# Nanobody swaps against a Lactuca lipid transfer protein domain

A helical glutamate, flanked by other acidic residues, marked the site on the target, a Lactuca bifunctional inhibitor/plant lipid transfer protein/seed storage helical domain-containing protein.

Target sequence: MNVPYVYGIAMILFGTLLLVKTQGGITSLYCDIEKLIPCLQYGDPAVRPPSRDSECCINIREQEPCLCMFWRDPEFQEEFDTPGALRVARFCRITLPNAAICG

Starting nanobody: QVQLQESGGGLVQAGGSLRLSCAASGSIADASSMTWYRQAPGKQREWVATMLRSGATGYASSVEGRFTLSRDNAKNTVYLQMNSLKPEDTAVYYCNLNKDGVKYWGQGTQVTVSS

A model of the two together, with the target as the first chain:
């Protein structure tokens, strides 16, 4: 079975990676793209950069092991190669996914 | 390539409600994200809310519980329902669409909340 396959729902991998919550609130392997929504605001240079204790930084650090899985999803891949993503990575002290790391 | 037009702004008393619309000239179904920002005079632009293509939403803490995003893909329109409005919500509200790595902006709509 493939590592990115999804429990609780028969999911399809047609060049996209879909994450579906499969266990109630457990496991470091639980990946949730919705946790990264607070980080989208930093794509606007007029917004102050995230502090390390911001919701964005807390959540993206928690989700850091999942970032390659999100990066492989065509819906989200472009968000990881933006000035906003670089800004978040710098201020939250995380490593962004890219082909060298995730490929 | 995509034009956005906000509407629905206006003057409202504190405690009131407004619904903003952001109509797109093209499909919104394949956009990566759709975001509302606001900017008050003399202040930095502030993130308000974002909806991902999946329909998942996020809100700034200052508006959570009071503002609600929704969309109608058939009409290529995103809505921001704003309830329990406060004078500090007074700003120009901008709609933003992120599609194929390109960000599109509307011209903004004024919301004024009087005490």
């Amino acid at each position: 079975m493939n590592v990115p396959y999804v429990y609780g729902i028969a999911m399809i991998l047609f060049g996209t990676l879909l994450l579906v919550k499969t266990q109630g609130g457990i496991t470091s392997l639980y990946c949730d793209i919705e946790k990264l929504i607070p980080c989208l605001q930093y794509g606007d240079p007029a917004v102050r950069p995230p502090s390390r204790d911001s919701e964005c930084c807390i959540n993206i650090r928690e989700q850091e092991p999942c970032l390659c899985m999100f990066w492989r999803d065509p819906e989200f891949q472009e968000e990881f190669d933006t000035p906003g993503a670089l800004r978040v990575a710098r201020f939250c002290r995380i490593t962004l996914p890219n082909a060298a790391i995730c490929g | 390539q995509v034009q956005l037009q906000e509407s629905g702004g206006g003057l409202v008393q504190a405690g009131g409600s407004l619904r903003l619309s952001c109509a797109a000239s093209g499909s919104i179904a394949d956009a990566s994200s759709m975001t509302w920002y606001r900017q008050a005079p003399g202040k930095q632009r502030e993130w308000v809310a974002t909806m991902l293509r999946s329909g998942a939403t996020g809100y700034a803490s200052s508006v959570e519980g009071r503002f609600t995003l929704s969309r109608d893909n058939a009409k290529n329109t995103v809505y921001l329902q704003m309830n329990s409005l406060k004078p500090e919500d007074t700003a120009v509200y901008y709609c933003n669409l992120n599609k194929d790595g390109v960000k599109y902006w509307g011209q903004g709509t004024q919301v004024t909340v009087s005490s």

All structures and changes in binding were computed, not measured. Numbering ran sequentially along each chain, without an antibody scheme.

That glutamate, the target's Glu79, hydrogen-bonded to Asn98 in the binder's CDR3 loop, while its neighbour Glu78 bonded to Ser32 in CDR1. CDR2 lay against the target's Glu34, Ile37, Leu40 and Glu75, and framework Arg45 formed a salt bridge with the target's Asp44. Each candidate was made by swapping binder residues in the current lead, the best design up to that point.

## Glutamine in place of Arg53, glutamate in place of Asp100

Incorporating these swaps was predicted to reduce affinity. Arg53 had rested against the target's Glu75, and Asp100 had grazed its Glu78. The candidate had no reliable pose, but removing a positive charge beside acidic residues plausibly hurt. The starting design remained the current lead.

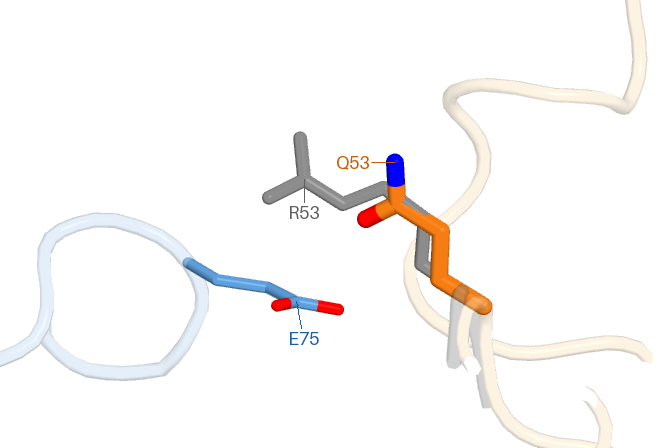
Glutamine (orange) in place of Arg53 (gray), with the target's Glu75 (blue). Throughout, dashed lines are the polar contacts of just the one model drawn; a bond that most other predictions lack is treated as absent in the text.

## Phenylalanine in place of Arg53, serine in place of Asn98

If tested, this pair was expected to fall behind the current lead. It replaced the binder's contact partners for the target's Glu75 and Glu79. Lost charge attraction or a lost hydrogen bond could have been responsible, though the new contacts were uncertain.

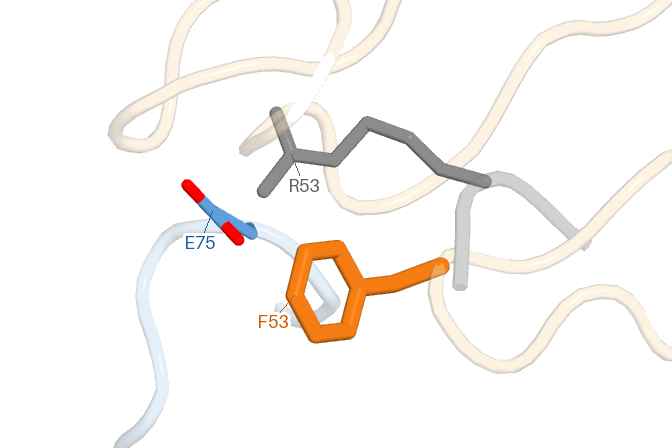
Phenylalanine in place of Arg53, with the target's Glu75.

## Phenylalanine in place of Ser32, serine in place of Leu52

This candidate probably bound less strongly, according to the prediction, and could not be placed with confidence. Phenylalanine lacked the hydroxyl with which Ser32 could bond to the target's Glu78, while serine offered the target's Ile37 less hydrophobic surface than leucine had. Either might have mattered.

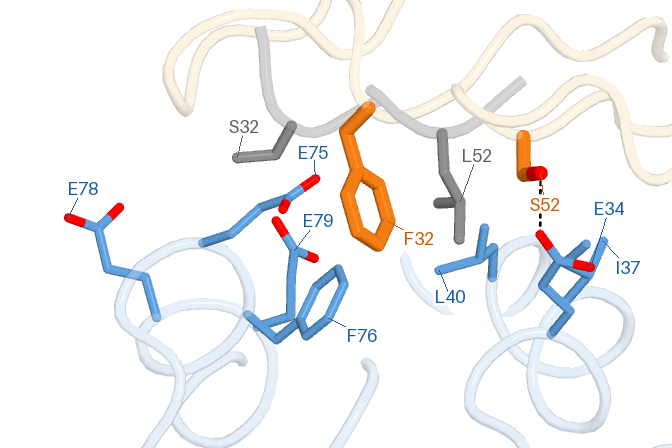
Phenylalanine in place of Ser32 and serine in place of Leu52, with target residues including Ile37 and Glu78.

## Proline in place of Ser32, phenylalanine in place of Asn98

Together these swaps appeared to impair modelled binding. The old residues had hydrogen-bonded to the target's Glu78 and Glu79. No dependable pose emerged, but neither new side chain could donate a hydrogen bond, a likely handicap beside carboxylates.

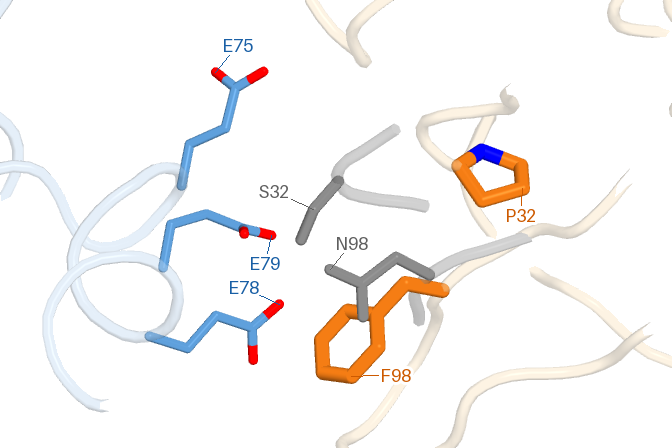
Proline in place of Ser32 and phenylalanine in place of Asn98, overlaid on the earlier pose with the target's Glu75, Glu78 and Glu79.

## Phenylalanine in place of Leu52

Here was the effect of this single swap: it lowered predicted affinity. Leu52 had packed against the target's Ile37. The ring's position was unresolved, but since it too was hydrophobic, its size or shape was the likelier problem.

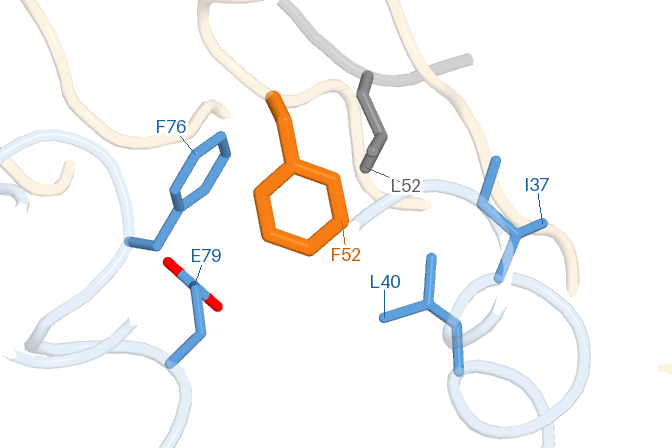
Phenylalanine in place of Leu52, with the target's Ile37, Leu40, Phe76 and Glu79.

## Arginine in place of Thr50, aspartate in place of Gly101

In this candidate, computed recognition of the target was poorer than in the current lead. Thr50 had sat against the target's Leu40, and Gly101 had brushed its Glu78. The new geometry was unclear, but a bulky charge near leucine and an acid near glutamate both seemed poor matches.

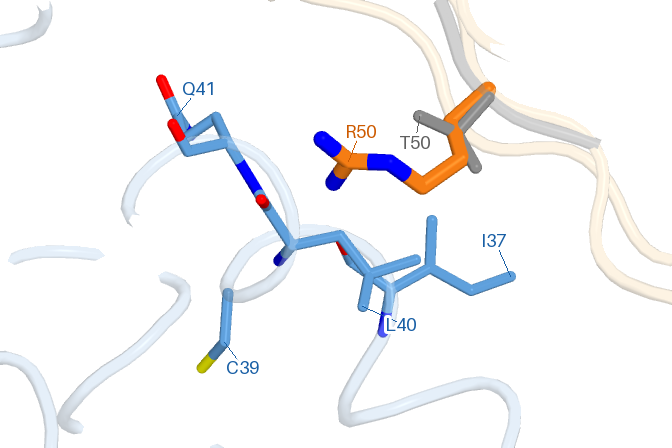
Arginine in place of Thr50, overlaid on the earlier pose with the target's Ile37, Cys39, Leu40 and Gln41.

## Methionine in place of Thr50, tyrosine in place of Asp100

Introducing these swaps reduced predicted affinity. Both enlarged a side chain, one by the target's Leu40 and the other by its Glu78. Crowding was possible, although no trustworthy pose was available to show it.

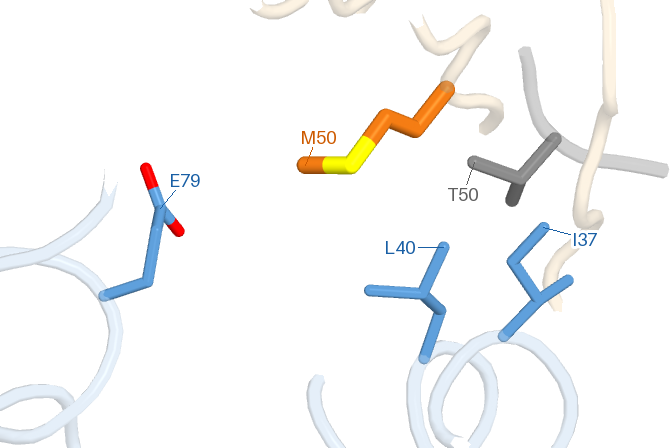
Methionine in place of Thr50, with the target's Ile37, Leu40 and Glu79.

## Serine in place of Thr50, proline in place of Gly101

If tested, this pair was expected to come out ahead of the current lead. Ser50 kept the contact with the target's Leu40, whereas Pro101 had no lasting partner. Elsewhere, the binder's Ser32 gained packing and its Ser33 a hydrogen bond with the target's Glu79, and framework Arg45 met the target's Ala46.

Serine may have allowed closer seating, or proline may have stiffened CDR3. Both were carried forward.

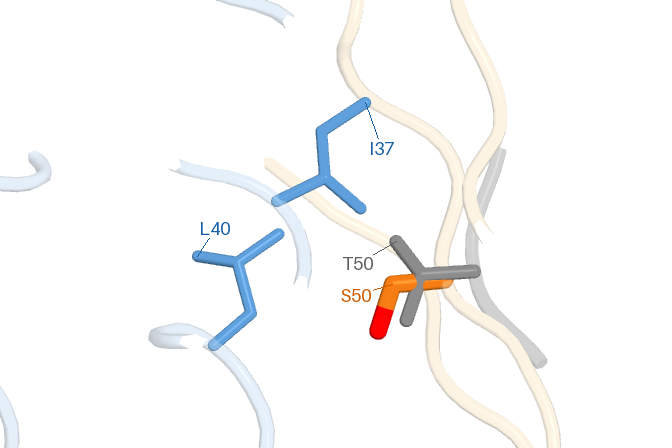
Serine in place of Thr50, with the target's Ile37 and Leu40.

## Asparagine in place of Ala56, tyrosine in place of Gly58

As modelled, this candidate probably bound far less strongly. Ala56 had lain against the target's Glu34, and Gly58 had only skimmed its Ile37. The replacements could not be located reliably, but this stretch of CDR2 may have lacked room for them.

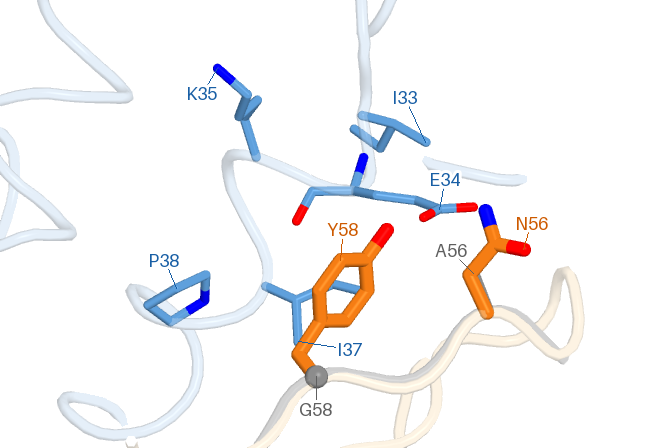
Asparagine in place of Ala56 and tyrosine in place of Gly58, overlaid on the earlier pose with target residues including Glu34 and Ile37.

## Arginine in place of Gly58

Arginine alone appeared to impair predicted binding severely. Glycine's light touch on the target's Ile37 gave way to an uncertain pose. Glycine may have been valuable for the space it left or the backbone shape it allowed.

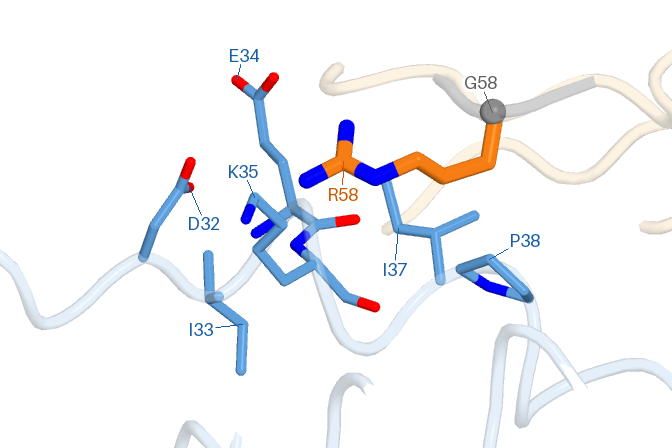
Arginine in place of Gly58, overlaid on the earlier pose with target residues including Glu34, Ile37 and Pro38.

## Threonine in place of Ser50, glutamate in place of Asp100

Here was what these swaps did: they sharply lowered computed affinity. Ser50 had contacted the target's Leu40, and Asp100 had pressed against its like-charged Glu78. Restoring threonine's methyl group may have crowded the interface, or the longer acid may have worsened repulsion. No firm pose distinguished these explanations.

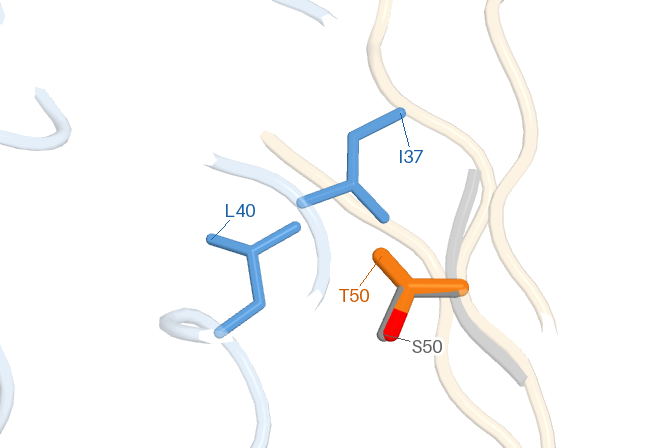
Threonine in place of Ser50, overlaid on the earlier pose with the target's Ile37 and Leu40.

## Lysine in place of Gly58

With lysine here, predicted recognition was far poorer than in the current lead, and the pose was again doubtful. Lysine, arginine and tyrosine all added bulk near the target's Ile37, so losing glycine explained their results more simply than charge did.

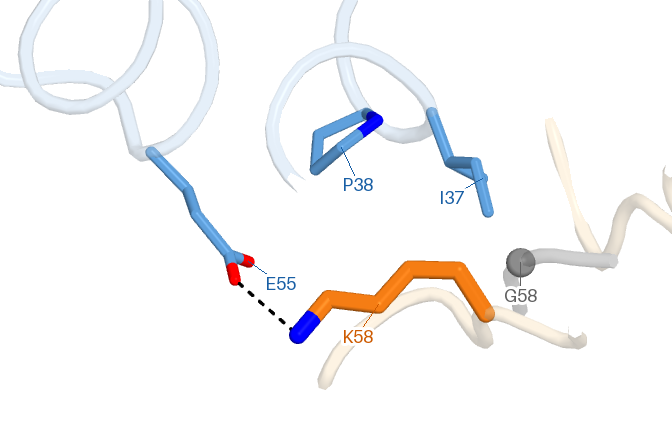
Lysine in place of Gly58, with the target's Ile37, Pro38 and Glu55.

## Lysine in place of Ser32

Incorporating this lysine was predicted to boost affinity. In the current lead, Ser32 had touched and hydrogen-bonded to the target's Glu79. Lysine instead bonded to the target's backbone at Pro74 and Glu75, and the binder's Arg53 gained a salt bridge with Glu75.

There were costs: the binder's Ser33 lost its bond to the target's Glu79, Leu52 lost contact with the target's Ile33, and the binder's Asp100 came near the like charge of Glu79. Lysine's reach and positive charge apparently outweighed these, and it was kept.

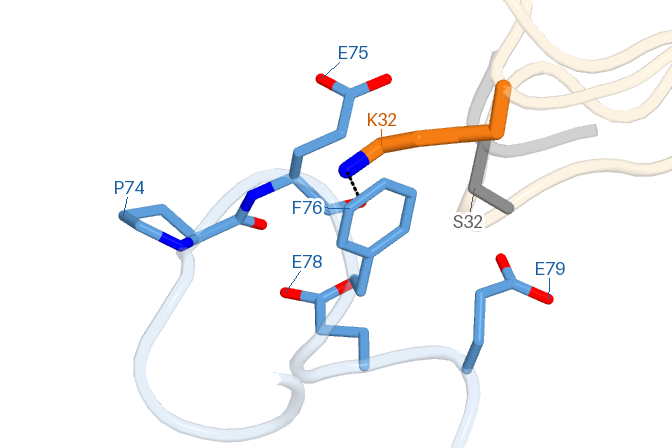
Lysine in place of Ser32, with target residues including Pro74, Glu75 and Glu79.

## Asparagine in place of Tyr59

If tested, this swap was expected to finish far behind the current lead. Tyr59 had made no consistent target contact, and asparagine scarcely reached the target's Glu55. The contacts did not explain the loss; tyrosine may have supported the nanobody's own fold.

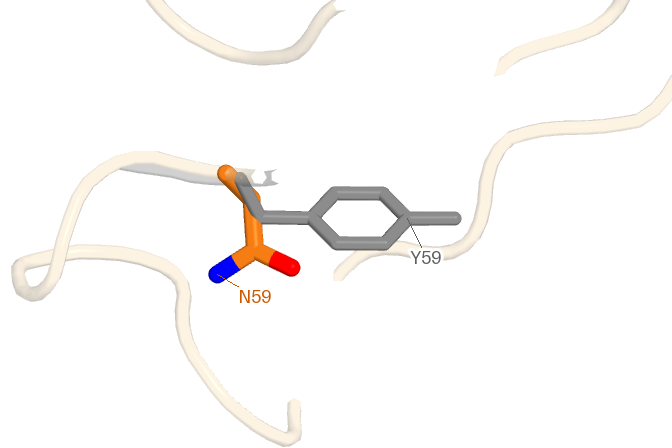
Asparagine in place of Tyr59, with no target residue close enough to draw.

## Arginine in place of Lys32, tyrosine in place of Asn98

This candidate probably bound much less strongly, by the prediction, and had no convincing pose. Lys32 had bonded to the target's backbone, and Asn98 to its Glu79. Arginine preserved charge but changed shape, while tyrosine added considerable bulk, so either could have disrupted those bonds.

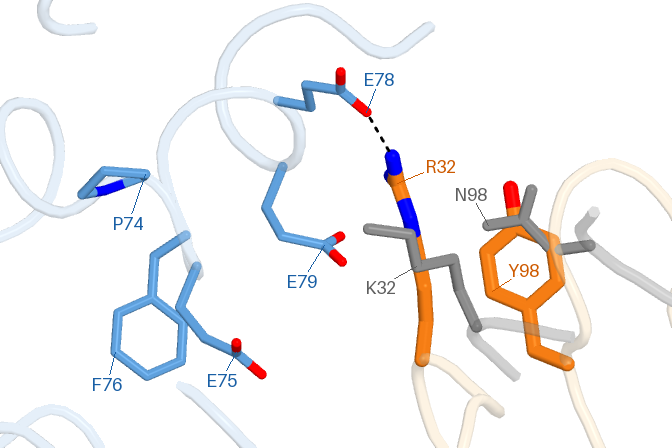
Arginine in place of Lys32 and tyrosine in place of Asn98, with target residues including Pro74, Glu75 and Glu79.

## Isoleucine in place of Leu52, arginine in place of Asp100

These swaps appeared to improve modelled binding greatly. Ile52 preserved the packing against the target's Ile37. Where Asp100 had faced the like charges of the target's Glu78 and Glu79, Arg100 lay against both and formed salt bridges with them. Turning repulsion into attraction was the likeliest explanation, although neither swap was tried alone. Both were kept.

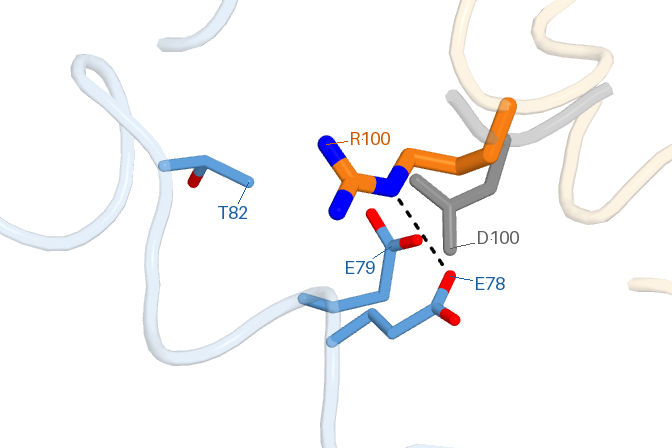
Arginine in place of Asp100, with the target's Glu78, Glu79 and Thr82.

## The final design and the target's preferences

The best design carried Lys32, Ser50, Ile52, Arg100 and Pro101. It was predicted to bind far better than the start, with a confidently modelled interface.

Final sequence: QVQLQESGGGLVQAGGSLRLSCAASGSIADAKSMTWYRQAPGKQREWVASMIRSGATGYASSVEGRFTLSRDNAKNTVYLQMNSLKPEDTAVYYCNLNKRPVKYWGQGTQVTVSS

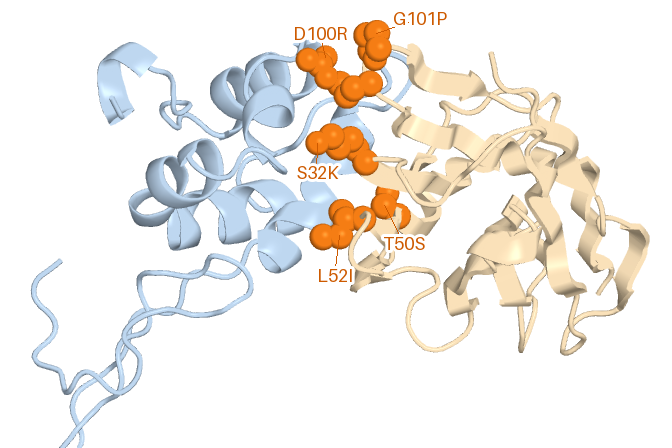
The final complex, with the target pale blue, the binder pale orange and side chains differing from the start as orange spheres.

The predictions favored positive charges and hydrogen-bond donors opposite the target's acidic patch. In the final binder, Arg100 paired with the target's Glu78 and Glu79, Arg53 with its Glu75, Lys32 with the Glu75 backbone, and Asn98 with Glu79.

Against the target's Leu40, Ile37 and Glu34, they favored modest side chains: small Ser50, aliphatic Ile52 and Ala56, with glycine retained at binder position 58. The binder's Tyr37, Gln44, Arg45, Trp47, Lys103 and Trp105 contacted target residues between Pro38 and Arg48, but were never varied.

The predictions argued against large residues at binder position 58, phenylalanine at 52 and asparagine at 59. Less directly, through paired swaps, they discouraged enlarging position 50, replacing Arg53 or Asn98, and leaving an acid at 100 facing the target's glutamates.